Designing a minibinder against a PilZ protein

The starting design is a helical minibinder of 94 residues, and the modelling cannot say with confidence how it sits on its target, the type IV pilus assembly protein PilZ from Oleidesulfovibrio (possibly a single domain of it). Every structure here, and every gain or loss in binding, is a computational estimate rather than a measurement.

Target sequence: MDDRRRRLRVPARYAVHLEYGGSRNRALTLDLSLRGALCIAHPPLPVGAACRFLLTLAEGYELSVDAEVVRAESDETALRFTAMSPETYAHLRNMVELLAGDADGVEAEETVPFQ

Starting binder: MSAIERFRRYLEEELEELEREISGADDPKEAKRAARRFFRRVQDAFEEIKEEEPDLGEELDELLVEVHQGAISAMFLPFKHIKERREEEERRRR

Folding the sequences together gives this model.
Amino acid sequence: MDDRRRRLRVPARYAVHLEYGGSRNRALTLDLSLRGALCIAHPPLPVGAACRFLLTLAEGYELSVDAEVVRAESDETALRFTAMSPETYAHLRNMVELLAGDADGVEAEETVPFQ
Amino acid sequence: MSAIERFRRYLEEELEELEREISGADDPKEAKRAARRFFRRVQDAFEEIKEEEPDLGEELDELLVEVHQGAISAMFLPFKHIKERREEEERRRR
């Protein structure tokens, strides 16, 4: 029941970086949710790898999300987000809501948890 | 001028307008409405280009990246400012 509202995946095309093993590599998202992302990465990261997902929202605004590779096929890398700050989560939520065409955004904005 | 260049110019103009609307917004709901109107207009224009130039898929994906990053950036900066104004106003009523 709880996976329907929190696992909304939206088509999203963001140029991001994946940081793994001291290297920062470009990747392109194919979709995005509050729980993870599907990316095109060359080469794909190994399954089980811990990495950082780095996304620039604007000049001077970069999100950093801890992630784990849960699937890697061909040039696709699927990430599960494992940790992020409350500020990062708020930005990511706004991104997902905006891209989804505000499917849940109107109701949720009045119920955002305090702190 | 190519269709891609026309779309980029249009996108820049719409982003500037969106930033002005968000900077003038008194609350987050106004800012969100402005961002949604921006996306609707830009998506409509994007679909028109896809119909005119069906062989430009990869270039259109790059444009979509610009659209997504630009709109989100324009939305977040003024939204934080509006929230801080509201919190200050609530403190003064005490």

Mutations are always in the binder, and each variant is built on and compared with the baseline, the best design so far.

1. Would P78A likely compromise the binder's hold on the target? Unlikely; the hold is predicted to tighten. The binder now settles into a defined position, although its Ala78, in helix 3, makes no lasting contact with the target. Proline lacks a backbone amide hydrogen and disrupts helices, so alanine plausibly helps by regularizing this one. The variant becomes the baseline.

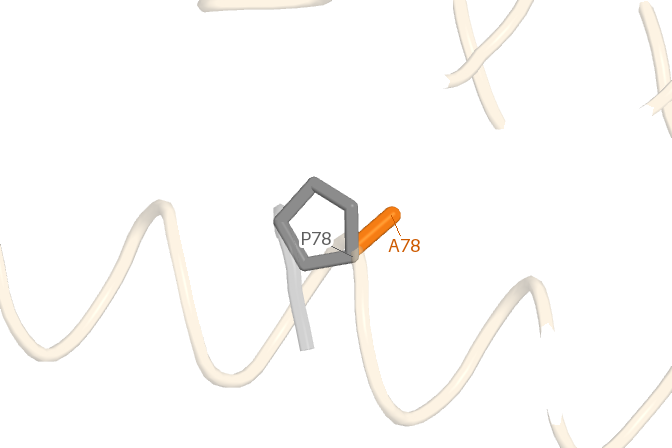
Close-up of P78A, with no target residue near enough to draw; in the close-ups, old side chains are gray, new ones orange and target residues blue. In every panel, a dashed line is a polar contact in that particular model; only those that persist from model to model count as bonds in the text.

2. Could you say whether the binder attaches better after D61M and L64F? No, it is predicted to attach less well. In helix 3, Asp61 forms a salt bridge with the target's Arg13, and Leu64 rests against the same arginine. With the charge removed and a bulky ring added, no reliable placement emerges. Either mutation could be responsible, and neither is kept.

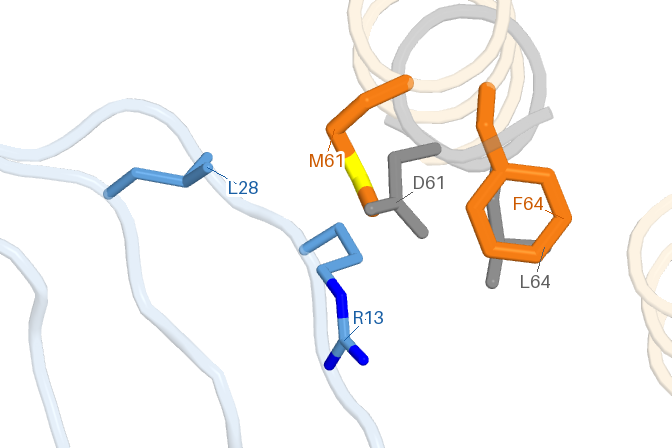
Close-up of D61M and L64F with target Arg13 and Leu28.

3. What consequence do K32R and Q69D have for binding? Predicted binding becomes weaker. The binder's Lys32, in helix 2, hydrogen-bonds to target Asn94 and pairs with Glu97, though it also lies near the like-charged Arg93. Gln69, in helix 3, leans on target Tyr14. Arginine keeps one charge in a different shape, while aspartate adds another beside an aromatic ring. The binder's position becomes uncertain, and both are dropped.

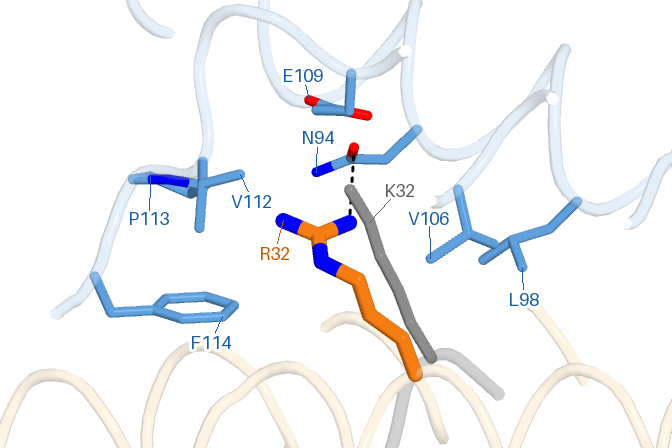
Close-up of K32R with nearby target residues, including Asn94, Leu98 and Glu109.

4. Is F76K expected to enhance or reduce affinity? It is expected to reduce it sharply. The binder's Phe76, in helix 3, nestles among target Leu57, Ala58, Tyr61 and His91, whereas the lysine variant finds no dependable fit. A flexible, charged chain is probably a poor substitute for a ring in this largely nonpolar pocket. Phe76 stays.

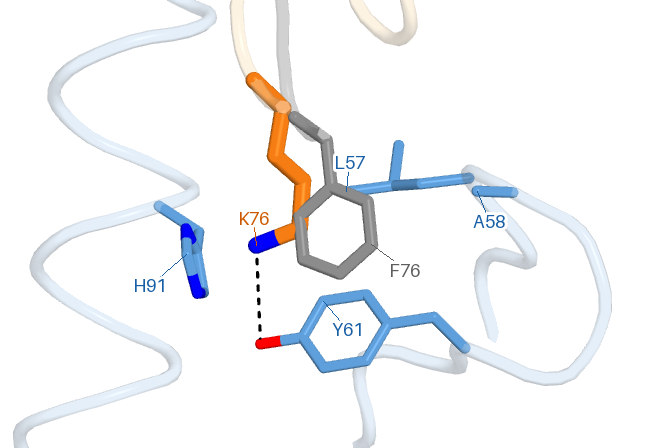
Close-up of F76K with target Leu57, Ala58, Tyr61 and His91.

5. Does the F76L variant represent an improvement in binding? No, it is a predicted regression. Leucine keeps the position hydrophobic, yet the binder again lacks a clear placement. This suggests that the pocket by target Tyr61 and His91 needs the size or flat aromatic face of phenylalanine too. The baseline stands.

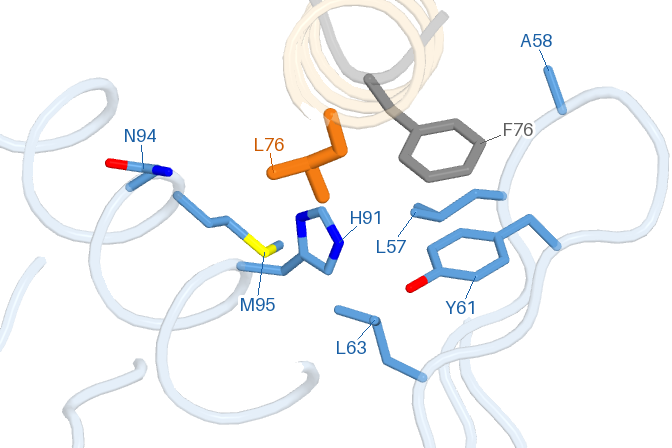
Close-up of F76L with surrounding target residues, including Leu57, Tyr61, His91 and Met95.

6. Is E51R likely to make the binder stickier toward the target? Yes, it is predicted to be stickier. Neither glutamate nor arginine at this helix 2 position keeps in touch with the target. Elsewhere, the binder's Arg36 gains contact with target Leu98, and its Gln69 hydrogen-bonds to the backbone of target Ala15. The charge reversal seems to act indirectly, and it is carried forward.

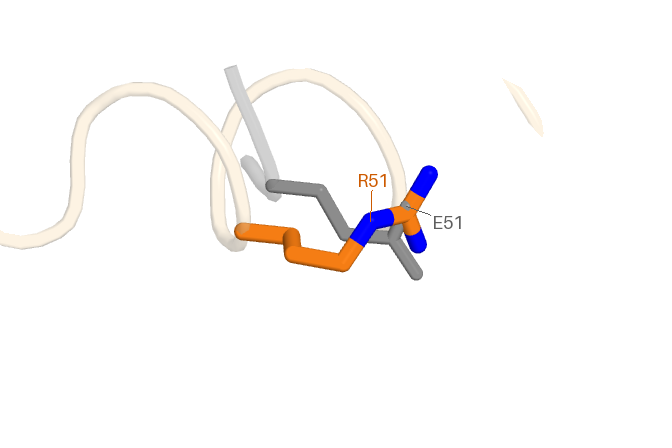
Close-up of E51R, with no target residue near enough to draw.

7. Would K32L with F76L likely compromise the hold? Yes, the predicted hold is much weaker. In this baseline, Lys32 hydrogen-bonds to target Asn94 and lies against Leu98. Leucine cannot make that bond, the ring at binder position 76 is lost as well, and the complex becomes ill-defined. The share due to K32L is unknown, and both are discarded.

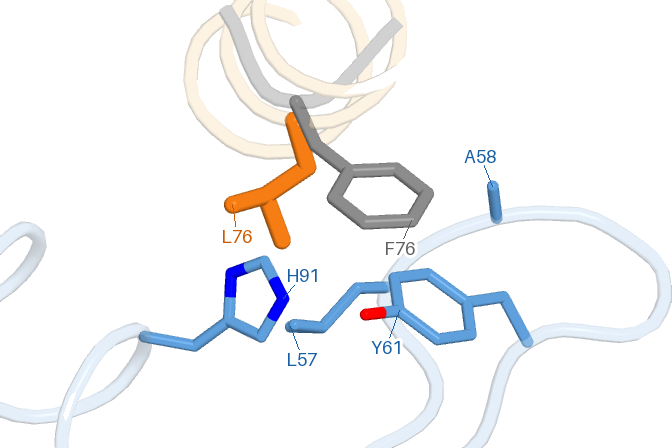
Close-up of F76L from this pair, with target Leu57, Ala58, Tyr61 and His91.

8. Does the binder attach better with F76L alone, now that it carries Arg51? No, it is predicted to attach far less well. Without the ring against target Leu57, Ala58, Tyr61 and His91, no convincing arrangement appears. F76L is therefore enough for a large loss even with Lys32 intact, and Phe76 remains.

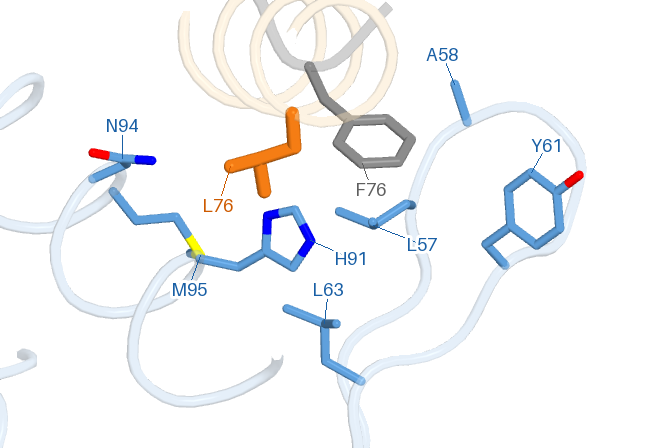
Close-up of F76L with nearby target residues, including Leu57, Ala58, Tyr61 and His91.

9. What happens to binding when F76L is joined by R85E? Computed binding becomes much weaker. The binder's Arg85, further along helix 3, has no regular partner on the target, and reversing its charge does not restore a defined complex. Losing the Phe76 ring could account for the whole result. Neither mutation is retained.

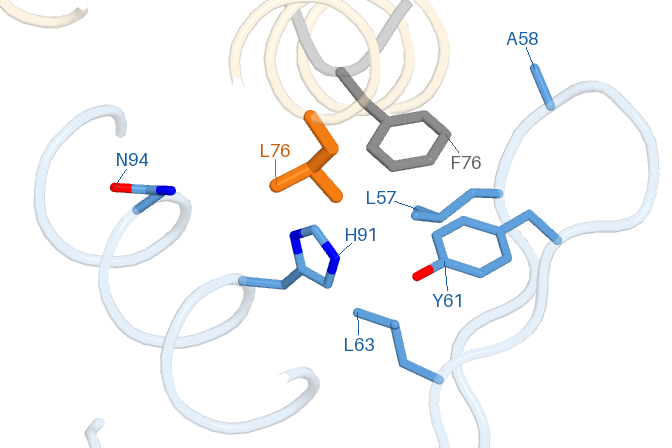
Close-up of F76L from this pair, with target residues including Leu57, Tyr61, His91 and Asn94.

10. Are Q69N and K80Q together expected to raise or lower affinity? They are expected to lower it greatly. The binder's Gln69 touches target Tyr14 and Ala15 and hydrogen-bonds to the Ala15 backbone; the shorter asparagine reaches only Tyr14. Position 80, also in helix 3, stays off the interface. Binder contacts with target Leu98 and Leu99 are lost too, and the binder's Lys50 approaches the like-charged target Arg13. Lost reach at 69 is the likelier cause, though it is not isolated. The baseline holds.

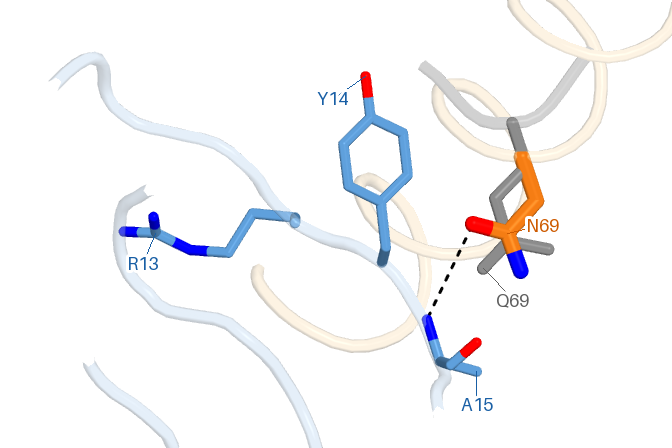
Close-up of Q69N with target Arg13, Tyr14 and Ala15.

11. Does the variant with F39R and I72L improve binding? No, it is a large predicted regression. Phe39, in helix 2, covers target Leu98 and Leu99, while Ile72, in helix 3, meets target Tyr14, Met95 and Leu98. Altering both hydrophobic contacts at once leaves the binder's placement unresolved, with no way to divide the blame. The pair is rejected.

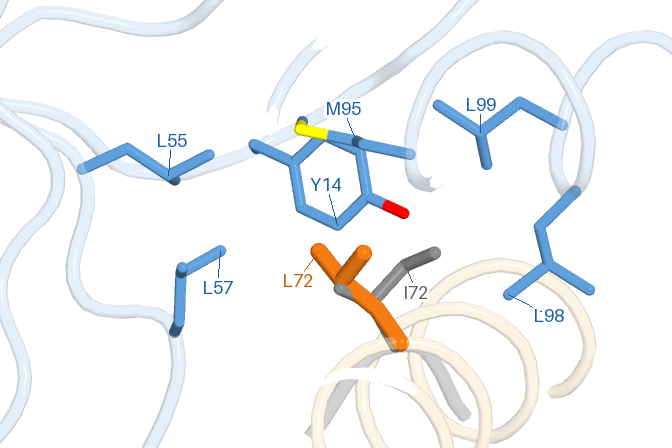
Close-up of I72L with target residues including Tyr14, Met95, Leu98 and Leu99.

12. Are F39I and K80Q likely to make the binder stickier? Yes, the prediction is for a stickier binder. The smaller Ile39 keeps target Leu98 but gives up Leu99, and Gln80 makes no lasting contact. The binder's Ala35, His68 and Met75 gain contacts with target Leu98, Ala12 and Asn94 respectively, while its Ile72 leaves Leu98. Less bulk may let the helices settle differently, but neither mutation can be credited alone. Both enter the baseline.

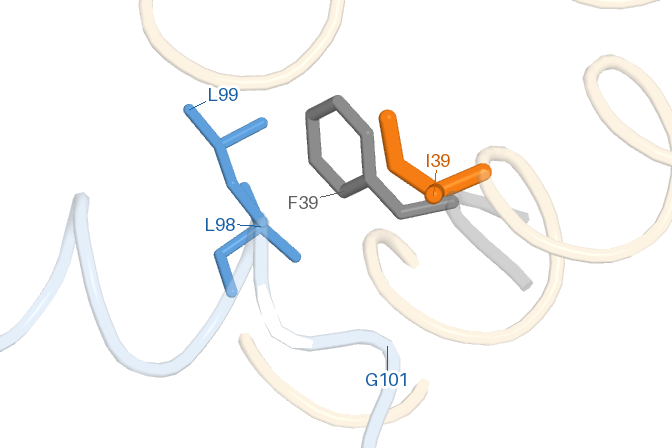
Close-up of F39I with target Leu98, Leu99 and Gly101.

13. Would I49A likely loosen the hold? Yes, it is predicted to do so. This helix 2 position engages the target neither before nor after. Yet the binder's Leu64 loses target Arg13, and its His68 loses both target Ala12 and a hydrogen bond to the Arg13 backbone. Ile49 may brace the binder's helices against each other, and it stays.

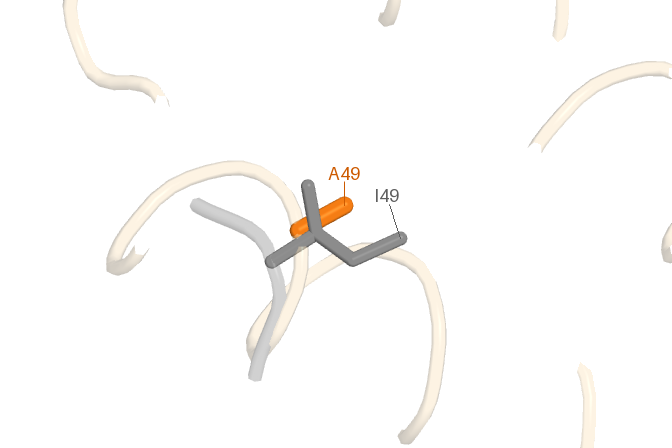
Close-up of I49A, with no target residue near enough to draw.

14. Can you say whether the binder attaches better after L77F? No, it is predicted to attach much less well. Leucine and phenylalanine at this helix 3 position both touch target Ala58, so the contacts do not explain the loss. Crowding beside the binder's Phe76 is one possibility. Leu77 is kept.

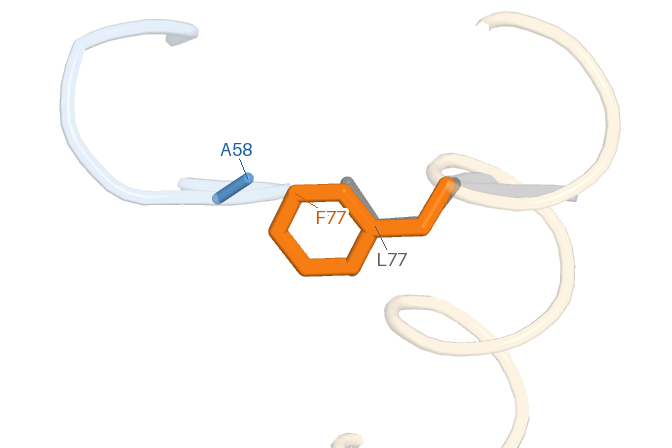
Close-up of L77F with target Ala58.

15. What does F76L do to binding in the baseline that carries Ile39 and Gln80? Predicted binding becomes far weaker. Phe76 still occupies the pocket at target Leu57, Ala58, Tyr61 and His91, and with leucine the binder again has no settled position. The changes elsewhere apparently cannot replace the ring, so it stays.

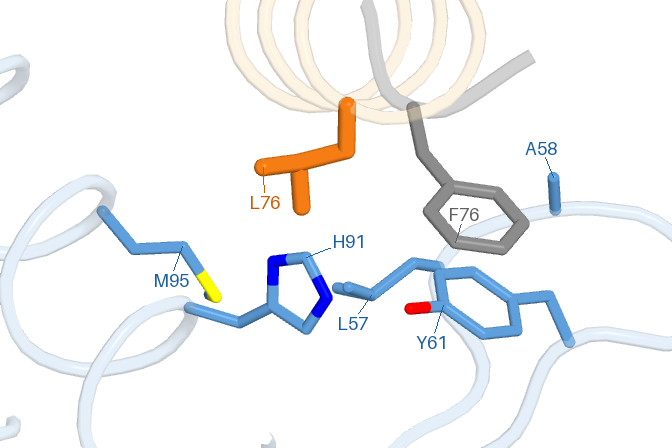
Close-up of F76L with target Leu57, Ala58, Tyr61, His91 and Met95.

16. Are H68Q and I72L expected to enhance or reduce affinity? They are expected to reduce it. The binder's His68 touches target Ala12 and Leu99 and hydrogen-bonds to the Arg13 backbone; glutamine retains only Leu99. At binder position 72, leucine keeps target Tyr14 and Met95 but trades Leu99 for Leu57 and Leu98. The binder's Leu64 also slips off target Arg13, so a looser grip on that loop may outweigh the new packing. Both are dropped.

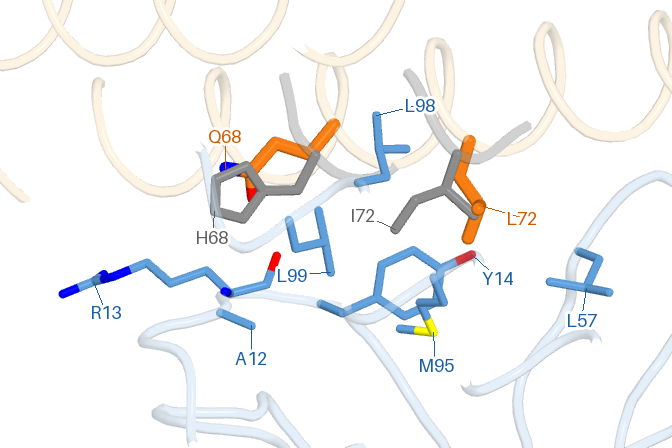
Close-up of I72L and H68Q with target residues including Ala12, Arg13, Tyr14, Met95 and Leu99.

17. Does the variant with I39R and E58P represent an improvement? Yes, a predicted improvement. Where Ile39 touches only target Leu98, arginine lies along Leu98 and Leu99 and hydrogen-bonds to the backbone of Glu97 and Leu99. Position 58, in helix 3, stays clear of the target. The binder shifts: its Phe38, Val42 and Gln43 gain target Leu99, Val10 and the Leu8 backbone respectively, while its Lys32 lets go of target Asn94 and Glu97. Arginine's long stem and polar tip seem suited to this helix end, but Pro58 may contribute, and Arg39 fared badly alongside I72L in an earlier baseline. Both mutations are carried forward.

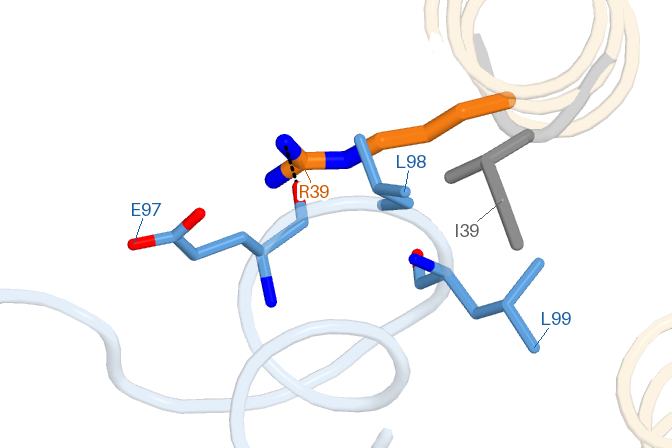
Close-up of I39R, with the old binder laid onto the new pose, beside target Glu97, Leu98 and Leu99.

18. Are I22L and I72L likely to make the binder stickier? No, it is predicted to be far less sticky. Position 22, in helix 1, is away from the interface either way. Like Ile72, Leu72 meets target Tyr14, Leu57 and Met95, but it misses Leu55. The binder's Arg36 also loses target Leu98, and its Gln43 loses target Val10. Isoleucine's branching may fit better, though I22L could disturb the binder's own fold. Neither is kept.

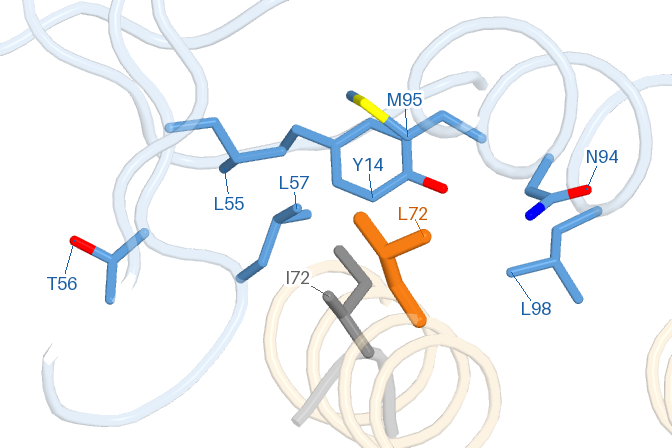
Close-up of I72L with target residues including Tyr14, Leu55, Leu57 and Met95.

The best design overall is variant 17, which differs from the start by F39R, E51R, E58P, P78A and K80Q. It has a confidently modelled interface and far better predicted binding.

Final binder: MSAIERFRRYLEEELEELEREISGADDPKEAKRAARRFRRRVQDAFEEIKREEPDLGPELDELLVEVHQGAISAMFLAFQHIKERREEEERRRR

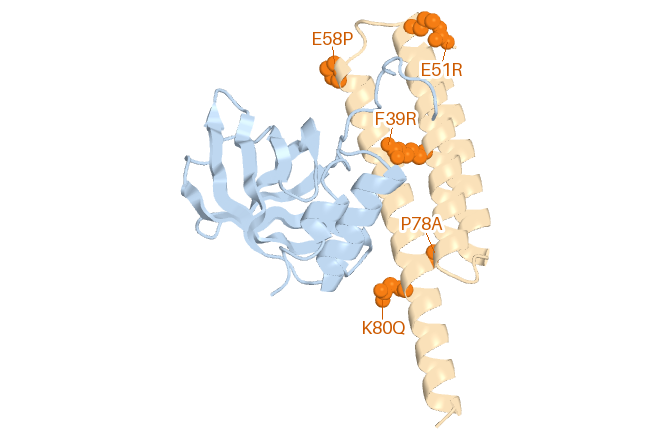
The whole final complex, with the target pale blue, the binder pale orange and side chains that differ from the start as orange spheres.

What does this target want from a binder? The predictions favor a hydrophobic center on helix 3. Above all, that means aromatic Phe76 against target Leu57, Ala58, Tyr61 and His91. Ile72 fits against target Tyr14, Leu55, Leu57 and Met95, and Met75 beside Asn94, Leu98 and Leu99. Around this center, acidic Asp61 and nonpolar Leu64 hold target Arg13, His68 meets target Tyr14, and long, polar Gln69 reaches the target backbone, finally at Thr56.

On helix 2, the models favor Arg39 against the target's Glu97 to Leu99 stretch, at least in the company of Pro58. In the final model, the binder's nonpolar Val42 and Phe46 rest on the target loop around Val10, Gln43 hydrogen-bonds to that loop's backbone, and acidic Asp44 and Glu47 pair with target Arg7, though none of these was varied.

The predictions argue against leucine or lysine at binder position 76, phenylalanine at 77, proline at 78 and alanine at 49. Leucine at 72 and the substitutions tried at 32, 61, 64, 68 and 69 also look unfavorable, but that evidence comes only from paired mutations.